# Nanobody substitutions against the primosome assembly protein PriA

Target, PriA from Enterobacteriaceae: MPVAHVALPVPLPRTFDYLLPEGMTVKAGCRVRVPFGKQQERIGVVVSVSDVSELPLNELKAVVEVLDVEPVFTHSVWRLLLWAADYYHHPIGDVLFHALPIFTAPGAACGERADVVLVCH

Starting nanobody, numbered sequentially along the chain: EVKLVESGGGLVQPGGSLRLSCAASGSSFRLVIMGWYRQTPGKQRDLVADITIDGDTRYGDSVKGRFTISRDNTKNTVYLQMNSLKPEDTAVYYCYGDLGNTPDYWGQGTQVTVSS

The two are predicted to dock like this:
């Protein structure tokens, strides 16, 4: 069963692994809705997809919903953000989520968010 | 495999205080949420308090103002300071936590008894 490695807006320098339910596919750079903690859902960004996790697969929760058809950053911005998070040892979710209002790729979904101002062109 | 170990339970007089500790081991990942539920015989587990990695807290209504939850993220440990204890606080106290993307992990429980 595929595993999505998801960046979340939390102060931890790691991704969070989720199972991809049967028939669900997602590209790196796309947003997903995932369960997080007790009775909460969060929006995250998929960093990668693989068949493995450091946790037992039977302990992983699953992705609830894929929100984007295409990545929300351009390929060059994506690589820069991943490099910066690694180089500066900064939480990957902080890096990606602070970048969303500035570097959204052309054609990415636009939407209203209580805590984020999106720039649509 | 995350393992949670509680300590600090025991017998105390009404109006007394106890401090519970719970240490997590068996994972290289820090727990996103840690906290405490309690259970009396024949009842469901009730939230006492929990705390996120960010420091956000929740308290059950019956313990607000009397109990204080805190955590040490470097030790993956959560603490519950219980003040002004009442006989109604008598229960088995269970530590719990999760990594955010997993079901809850639970400790074995520690008995707290408030009695004259």
């Amino acid at each position: 069963m595929p595993v999505a490695h998801v960046a979340l807006p939390v102060p931890l320098p790691r991704t969070f692994d989720y199972l991809l339910p049967e028939g669900m596919t997602v590209k790196a750079g796309c947003r997903v809705r995932v369960p997080f903690g007790k009775q909460q859902e969060r929006i995250g960004v998929v960093v990668s997809v693989s068949d493995v996790s450091e946790l037992p697969l039977n302990e992983l929760k699953a992705v609830v919903e894929v929100l984007d058809v295409e990545p929300v950053f351009t390929h060059s911005v994506w690589r820069l953000l991943l490099w910066a998070a690694d180089y500066y040892h900064h939480p990957i979710g902080d890096v990606l989520f602070h970048a969303l209002p500035i570097f959204t790729a052309p054609g990415a979904a636009c939407g209203e968010r209580a805590d984020v101002v999106l720039v649509c062109h | 495999e995350v393992k949670l170990v509680e300590s600090g339970g025991g017998l105390v007089q009404p109006g007394g205080s106890l401090r519970l500790s719970c240490a997590a081991s068996g994972s290289s990942f820090r727990l996103v949420i840690m906290g405490w539920y309690r259970q009396t015989p024949g009842k469901q587990r009730d939230l006492v308090a929990d705390i996120t990695i960010d420091g956000d807290t929740r308290y059950g209504d019956s313990v607000k103002g009397r109990f204080t939850i805190s955590r040490d993220n470097t030790k993956n440990t959560v603490y519950l300071q219980m003040n002004s204890l009442k006989p109604e606080d008598t229960a088995v106290y269970y530590c719990y936590g999760d990594l955010g993307n997993t079901p809850d992990y639970w400790g074995q429980g520690t008995q707290v008894t408030v009695s004259s």

All structures are computed, and each effect comes from comparing predicted interfaces, not from measurement.

## I53L/D104W

Predicted binding is unchanged by I53L/D104W. In CDR2, Leu53 keeps the contact that isoleucine makes with target Leu12 but loses Pro11. In CDR3, Trp104 replaces a salt bridge to target Lys38 with packing against the same lysine. That salt bridge appears dispensable, at least in this combination.

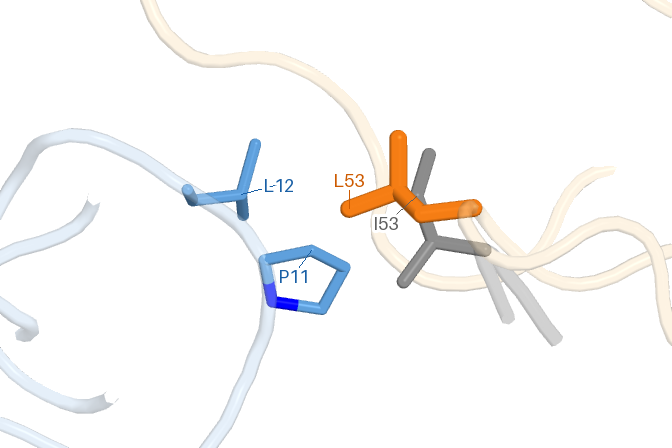
I53L beside target Pro11 and Leu12, with the old side chain gray, the new one orange and target residues blue. In every panel, a dashed line is a polar contact in that particular model; some don't hold up in repeat predictions, and the text doesn't count them.

## F29G/D54E

With F29G/D54E, the modelled interface rates about the same as the start. Removing the CDR1 ring gives up packing on target Arg14, Glu54 and Leu55. The binder's longer Glu54 stays against target Pro11 and reaches Arg42 for a salt bridge, so a loss and a gain may be cancelling.

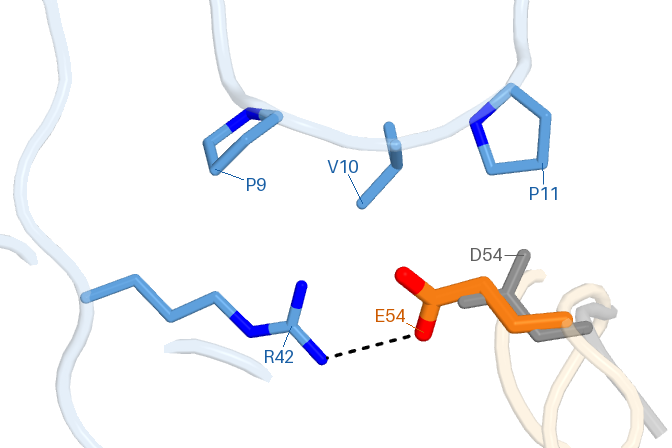
D54E with target Pro9, Val10, Pro11 and Arg42.

## F29L/N101Y

F29L/N101Y is predicted to impair binding severely, and the mutant cannot be placed reliably. The original CDR3 Asn101 packs on target Phe16 and Tyr18, hydrogen-bonds to the backbone of Asp17, and pairs its own backbone with that of Lys61. Tyrosine may be too large for this site, although the smaller side chain at 29 could contribute.

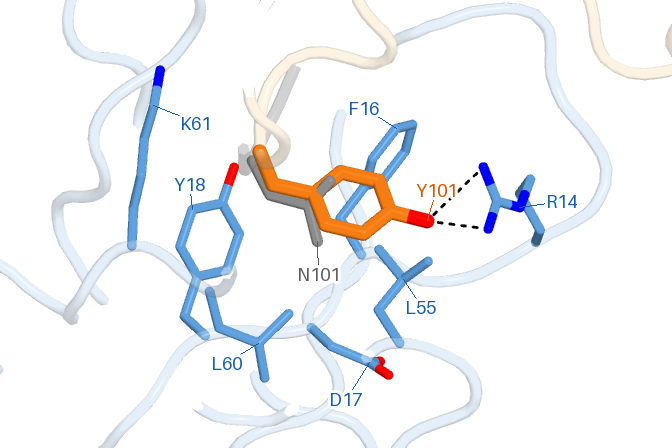
N101Y among target Arg14, Phe16, Asp17, Tyr18, Leu55, Leu60 and Lys61.

## I53L/D98E

The I53L/D98E mutant leaves predicted binding essentially unchanged. Leu53 again touches target Leu12 without Pro11. In CDR3, Glu98 only grazes target Gly37 and Lys38, as aspartate does, so lengthening the acid adds no real contact.

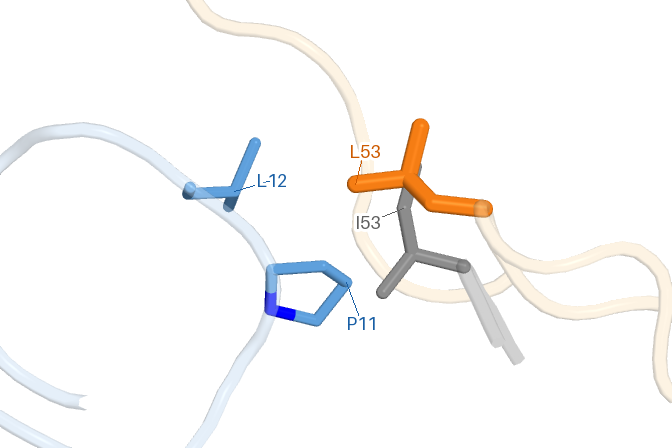
I53L next to target Pro11 and Leu12.

## N101W/T102Y

With N101W/T102Y, the modelled interface deteriorates sharply, leaving no trustworthy binding geometry. Two large aromatics replace Asn101 and its neighbour Thr102, which rests on target Glu59. Their bulk plausibly keeps CDR3 from lying along the target backbone.

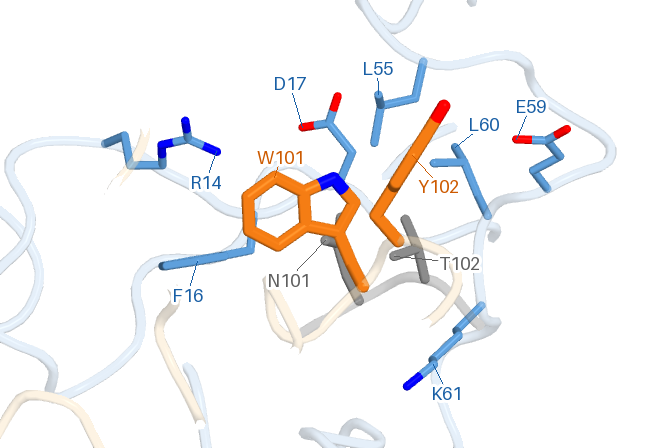
N101W/T102Y with target Arg14, Phe16, Asp17, Leu55, Glu59, Leu60 and Lys61.

## I53F/N101I

Predicted binding is greatly reduced for I53F/N101I, whose position on the target is uncertain. Isoleucine is close to asparagine in size, but it is branched and cannot make a side-chain hydrogen bond to the backbone of target Asp17. Shape and polarity may therefore matter at 101, though the larger CDR2 residue at 53 is not ruled out as a cause.

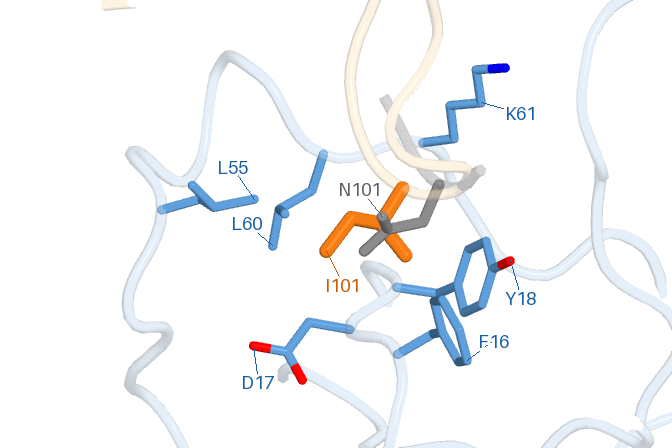
N101I with target Phe16, Asp17, Tyr18, Leu55, Leu60 and Lys61.

## L99V/N101K

L99V/N101K is predicted to impair binding heavily, with no dependable model of the complex. Valine shortens a CDR3 side chain that packs on target Leu55, while lysine puts a long, charged chain in place of a compact amide. Every mutant lacking Asn101 carries a second substitution, but their shared collapse suggests that this asparagine anchors the loop.

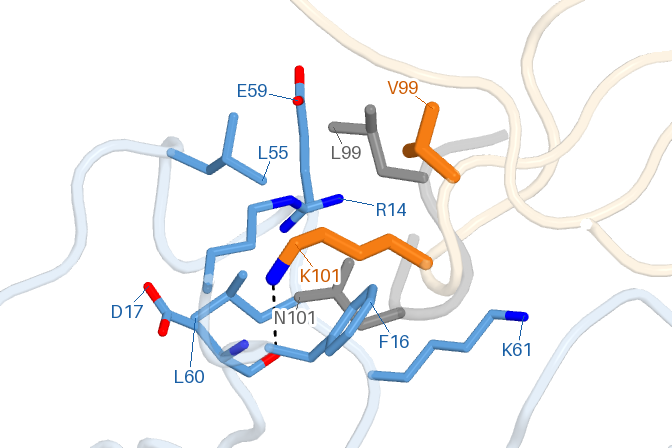
L99V/N101K with target Arg14, Phe16, Asp17, Leu55, Glu59, Leu60 and Lys61.

## Y96F/G100A

The modelled interface improves with Y96F/G100A, both in CDR3. Ala100 retains glycine's backbone hydrogen bond with target Gly37 and adds a methyl group against Phe36, which the binder's Ile33 now also contacts. Phe96 packs on target Lys38 as tyrosine does. The extra nonpolar packing is the likelier explanation, and both substitutions are carried forward as the best design so far.

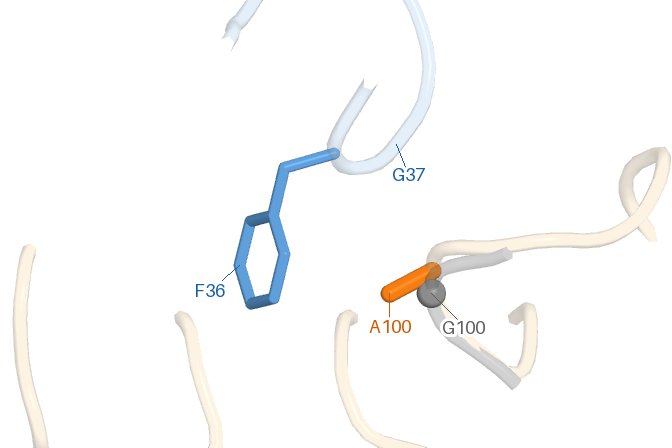
G100A beside target Phe36 and Gly37.

## T52I/D98N

Adding T52I/D98N is predicted to improve binding, and this mutant becomes the best design so far. In CDR2, Thr52 hardly reaches the target, whereas Ile52 packs on Phe36. Ala100 also gains contact with target Phe16, while Asn98 remains peripheral. Salt bridges from the binder's Asp54 and Asp56 to target Arg42 disappear, suggesting that covering the aromatic patch matters more than these charge pairs.

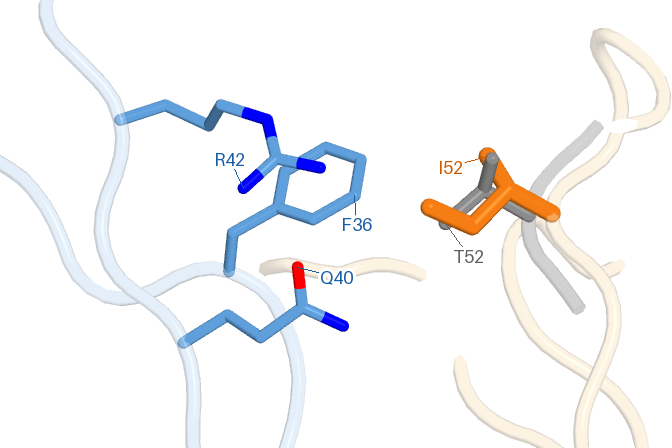
T52I with target Phe36, Gln40 and Arg42.

## N98D/A100G

Predicted binding is strongly reduced by N98D/A100G, which restores two starting residues. Gly100 still bonds to the backbone of target Gly37 but no longer packs on Phe16 or Phe36, and Ile52 loses Phe36 too. Asp98 makes as little contact as asparagine. This points to the alanine methyl as a support for the hydrophobic cluster, although the restored charge may also play a part.

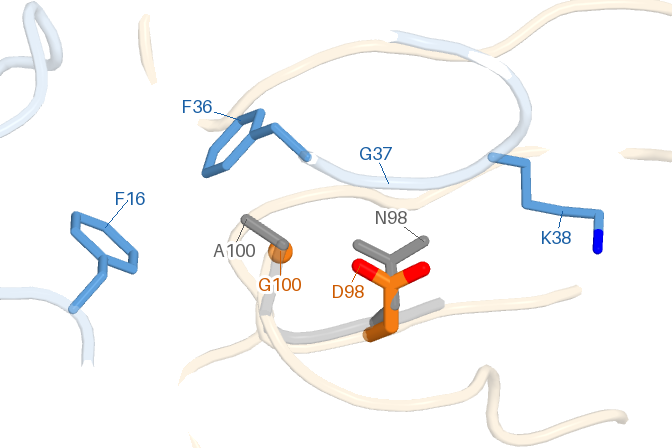
N98D/A100G with target Phe16, Phe36, Gly37 and Lys38.

## V32E/P103R

The modelled interface deteriorates markedly with V32E/P103R. In CDR1, Val32 sits against target Phe16 and Phe36; glutamate leaves both for Leu12, and Ile52 loses Phe36 as well. In CDR3, Arg103 gains a salt bridge and a backbone hydrogen bond with target Glu59. These apparently cannot offset placing a charge at the nonpolar patch, though losing proline's rigidity could also cost something.

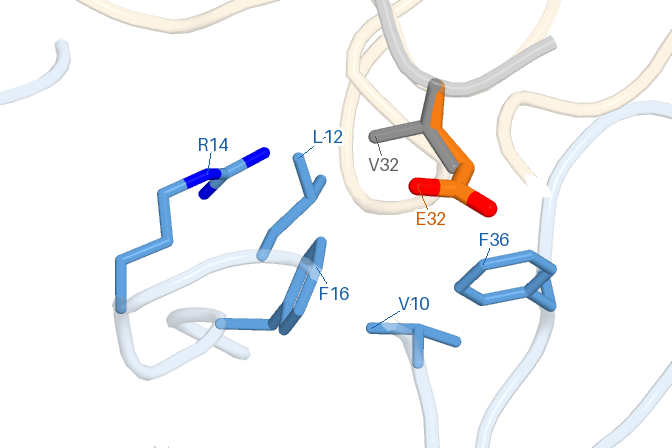
V32E with target Val10, Leu12, Arg14, Phe16 and Phe36.

## V32I/D54E

For V32I/D54E, predicted binding is reduced. Ile32 keeps both target phenylalanines, and the binder's Glu54 keeps target Pro11, this time without a salt bridge to Arg42. Phe29 loses contact with target Arg14, perhaps because the larger residue at 32 nudges CDR1, but the contacts offer no clear explanation.

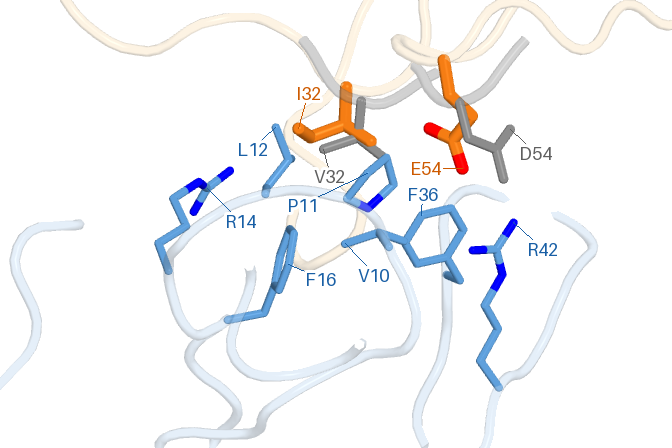
V32I/D54E with target Val10, Pro11, Leu12, Arg14, Phe16, Phe36 and Arg42.

## R30M/I53V

Predicted binding is improved by R30M/I53V, and both substitutions join the best design so far. In CDR1, Arg30 only brushes target Arg14, whereas Met30 hydrogen-bonds to it through its backbone. Removing a positive charge near that arginine may help. The smaller Val53 preserves packing on target Pro11 and Leu12, and the two contributions cannot be separated.

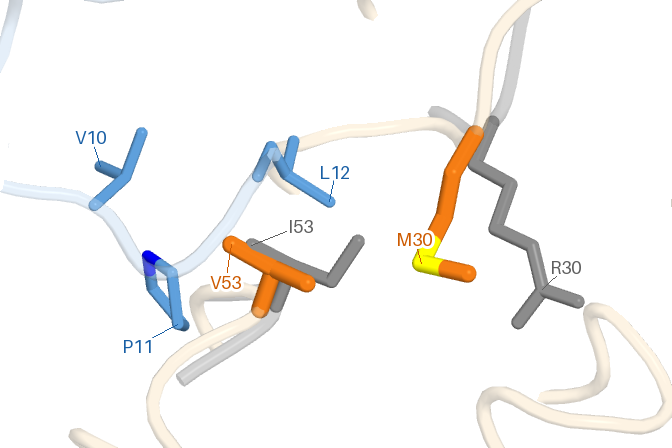
R30M/I53V with target Val10, Pro11 and Leu12.

## P103K/D104Y

P103K/D104Y is predicted to impair binding drastically, and no reliable complex emerges. Pro103 and Asp104 have only marginal contacts at this stage, with target Glu59 and Lys61 and with Lys38 respectively, so lost contacts explain little. Since tryptophan is tolerated at 104 in an earlier background and both replacements of Pro103 accompany large losses, the proline may help shape CDR3.

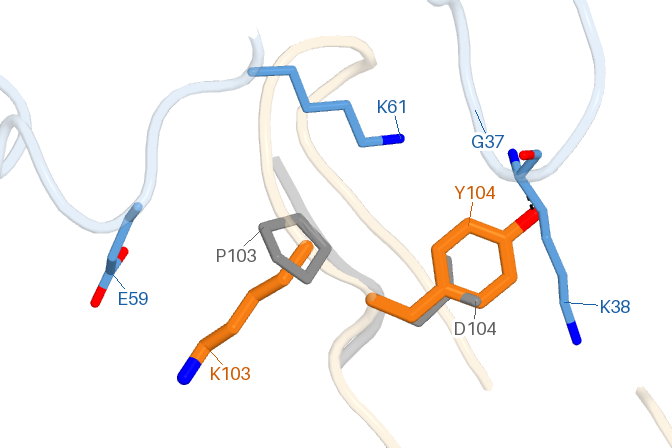
P103K/D104Y with target Gly37, Lys38, Glu59 and Lys61.

## F29Y/V53F

With F29Y/V53F, the modelled interface deteriorates. Tyr29 hydrogen-bonds to target Glu54 and keeps Leu55, but gives up packing on Arg14. Phe53 touches the same target residues as valine, Pro11 and Leu12, so its bulk brings no new partner. Either substitution could be responsible.

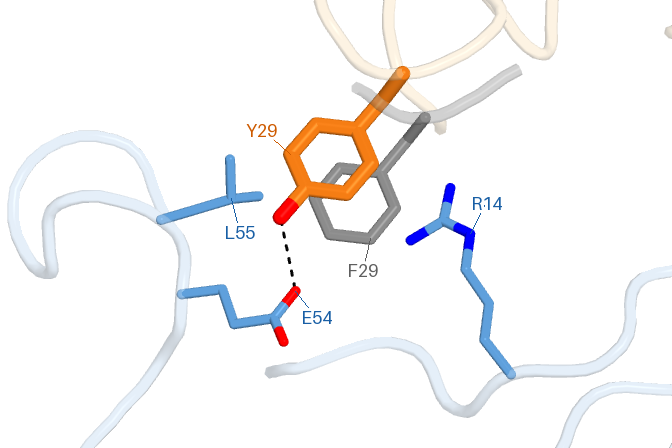
F29Y with target Arg14, Glu54 and Leu55.

## N98L/A100F

Predicted binding is sharply reduced in N98L/A100F, which has no well-defined placement. Ala100 fits against target Phe16 and Phe36 while its backbone bonds to Gly37, and a phenyl ring probably overfills that space. Leucine also removes the polar group at 98, near target Gly37, which may add to the loss.

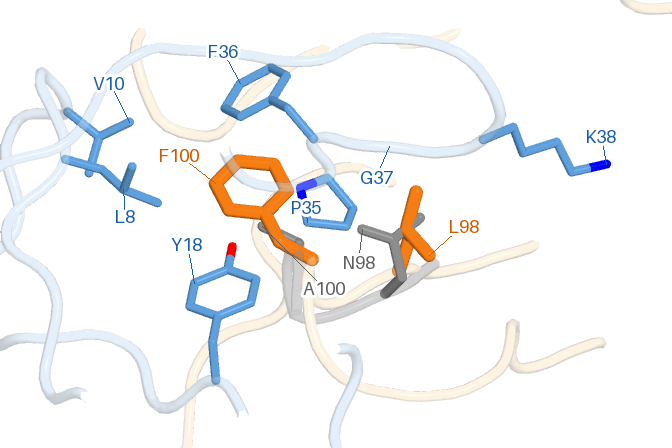
N98L/A100F with target Leu8, Val10, Tyr18, Pro35, Phe36, Gly37 and Lys38.

## D54G/F96Y

D54G/F96Y is predicted to improve binding, and both substitutions are kept. Phe96 has no consistent target contact by now, whereas the restored tyrosine packs on target Lys38 and hydrogen-bonds to its backbone. Gly54 largely withdraws from target Pro11. Elsewhere, the binder's Tyr37, Asn98 and Thr102 engage target Lys38, Gly37 and Lys61 respectively, while Leu99 leaves Leu55. The hydroxyl is a plausible source of the gain, though glycine may also relax CDR2.

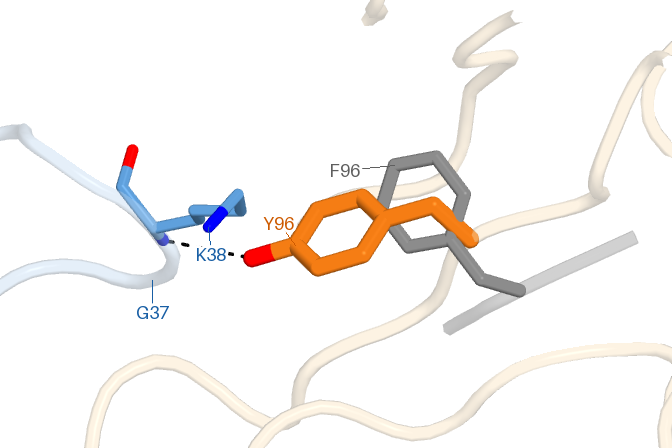
F96Y beside target Gly37 and Lys38.

## Final design

The best design overall carries R30M/T52I/I53V/D54G/D98N/G100A, with position 96 back to tyrosine. Its predicted binding is greatly improved over the start, and its interface is modelled with confidence.

Final sequence: EVKLVESGGGLVQPGGSLRLSCAASGSSFMLVIMGWYRQTPGKQRDLVADIIVGGDTRYGDSVKGRFTISRDNTKNTVYLQMNSLKPEDTAVYYCYGNLANTPDYWGQGTQVTVSS

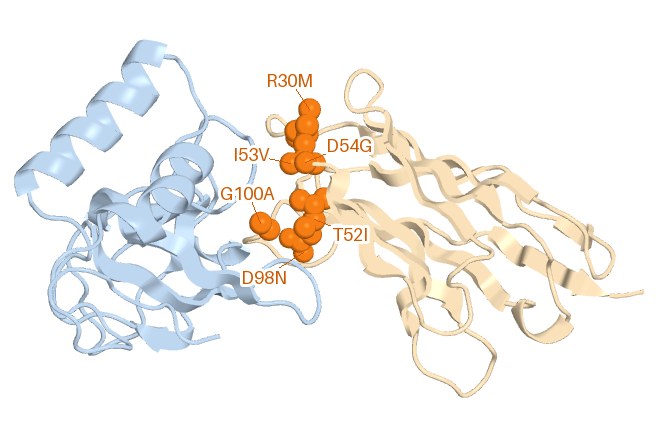
The final complex, with the target pale blue, the binder pale orange and side chains that differ from the start as orange spheres.

## What PriA wants from a binder

The predictions favor compact, nonpolar side chains around target Phe16 and Phe36. The binder's Val32 and Ala100 touch both rings, while Ile33 and Ile52 cover Phe36. Fit appears tight: mutants with glycine or phenylalanine at 100, or glutamate or isoleucine at 32, all fare worse. Nearby, valine at 53 is enough to cover target Pro11 and Leu12.

They also favor a CDR3 that bonds to the target's backbone, with Asn101 reaching Asp17 and Lys61, Ala100 pairing with Gly37, and Tyr96 reaching Lys38. Keep the small polar amide at 101 and, more tentatively, proline at 103. Target Lys38 is further enclosed by the binder's Tyr37, Asp104 and Trp106, while Phe29 covers target Arg14, Glu54 and Leu55 but seems less essential.

The models argue against bulk at 100 and 101, charge at the aromatic patch, and trading nonpolar packing for peripheral salt bridges. Because every mutant pairs two substitutions, these single-position preferences remain inferences.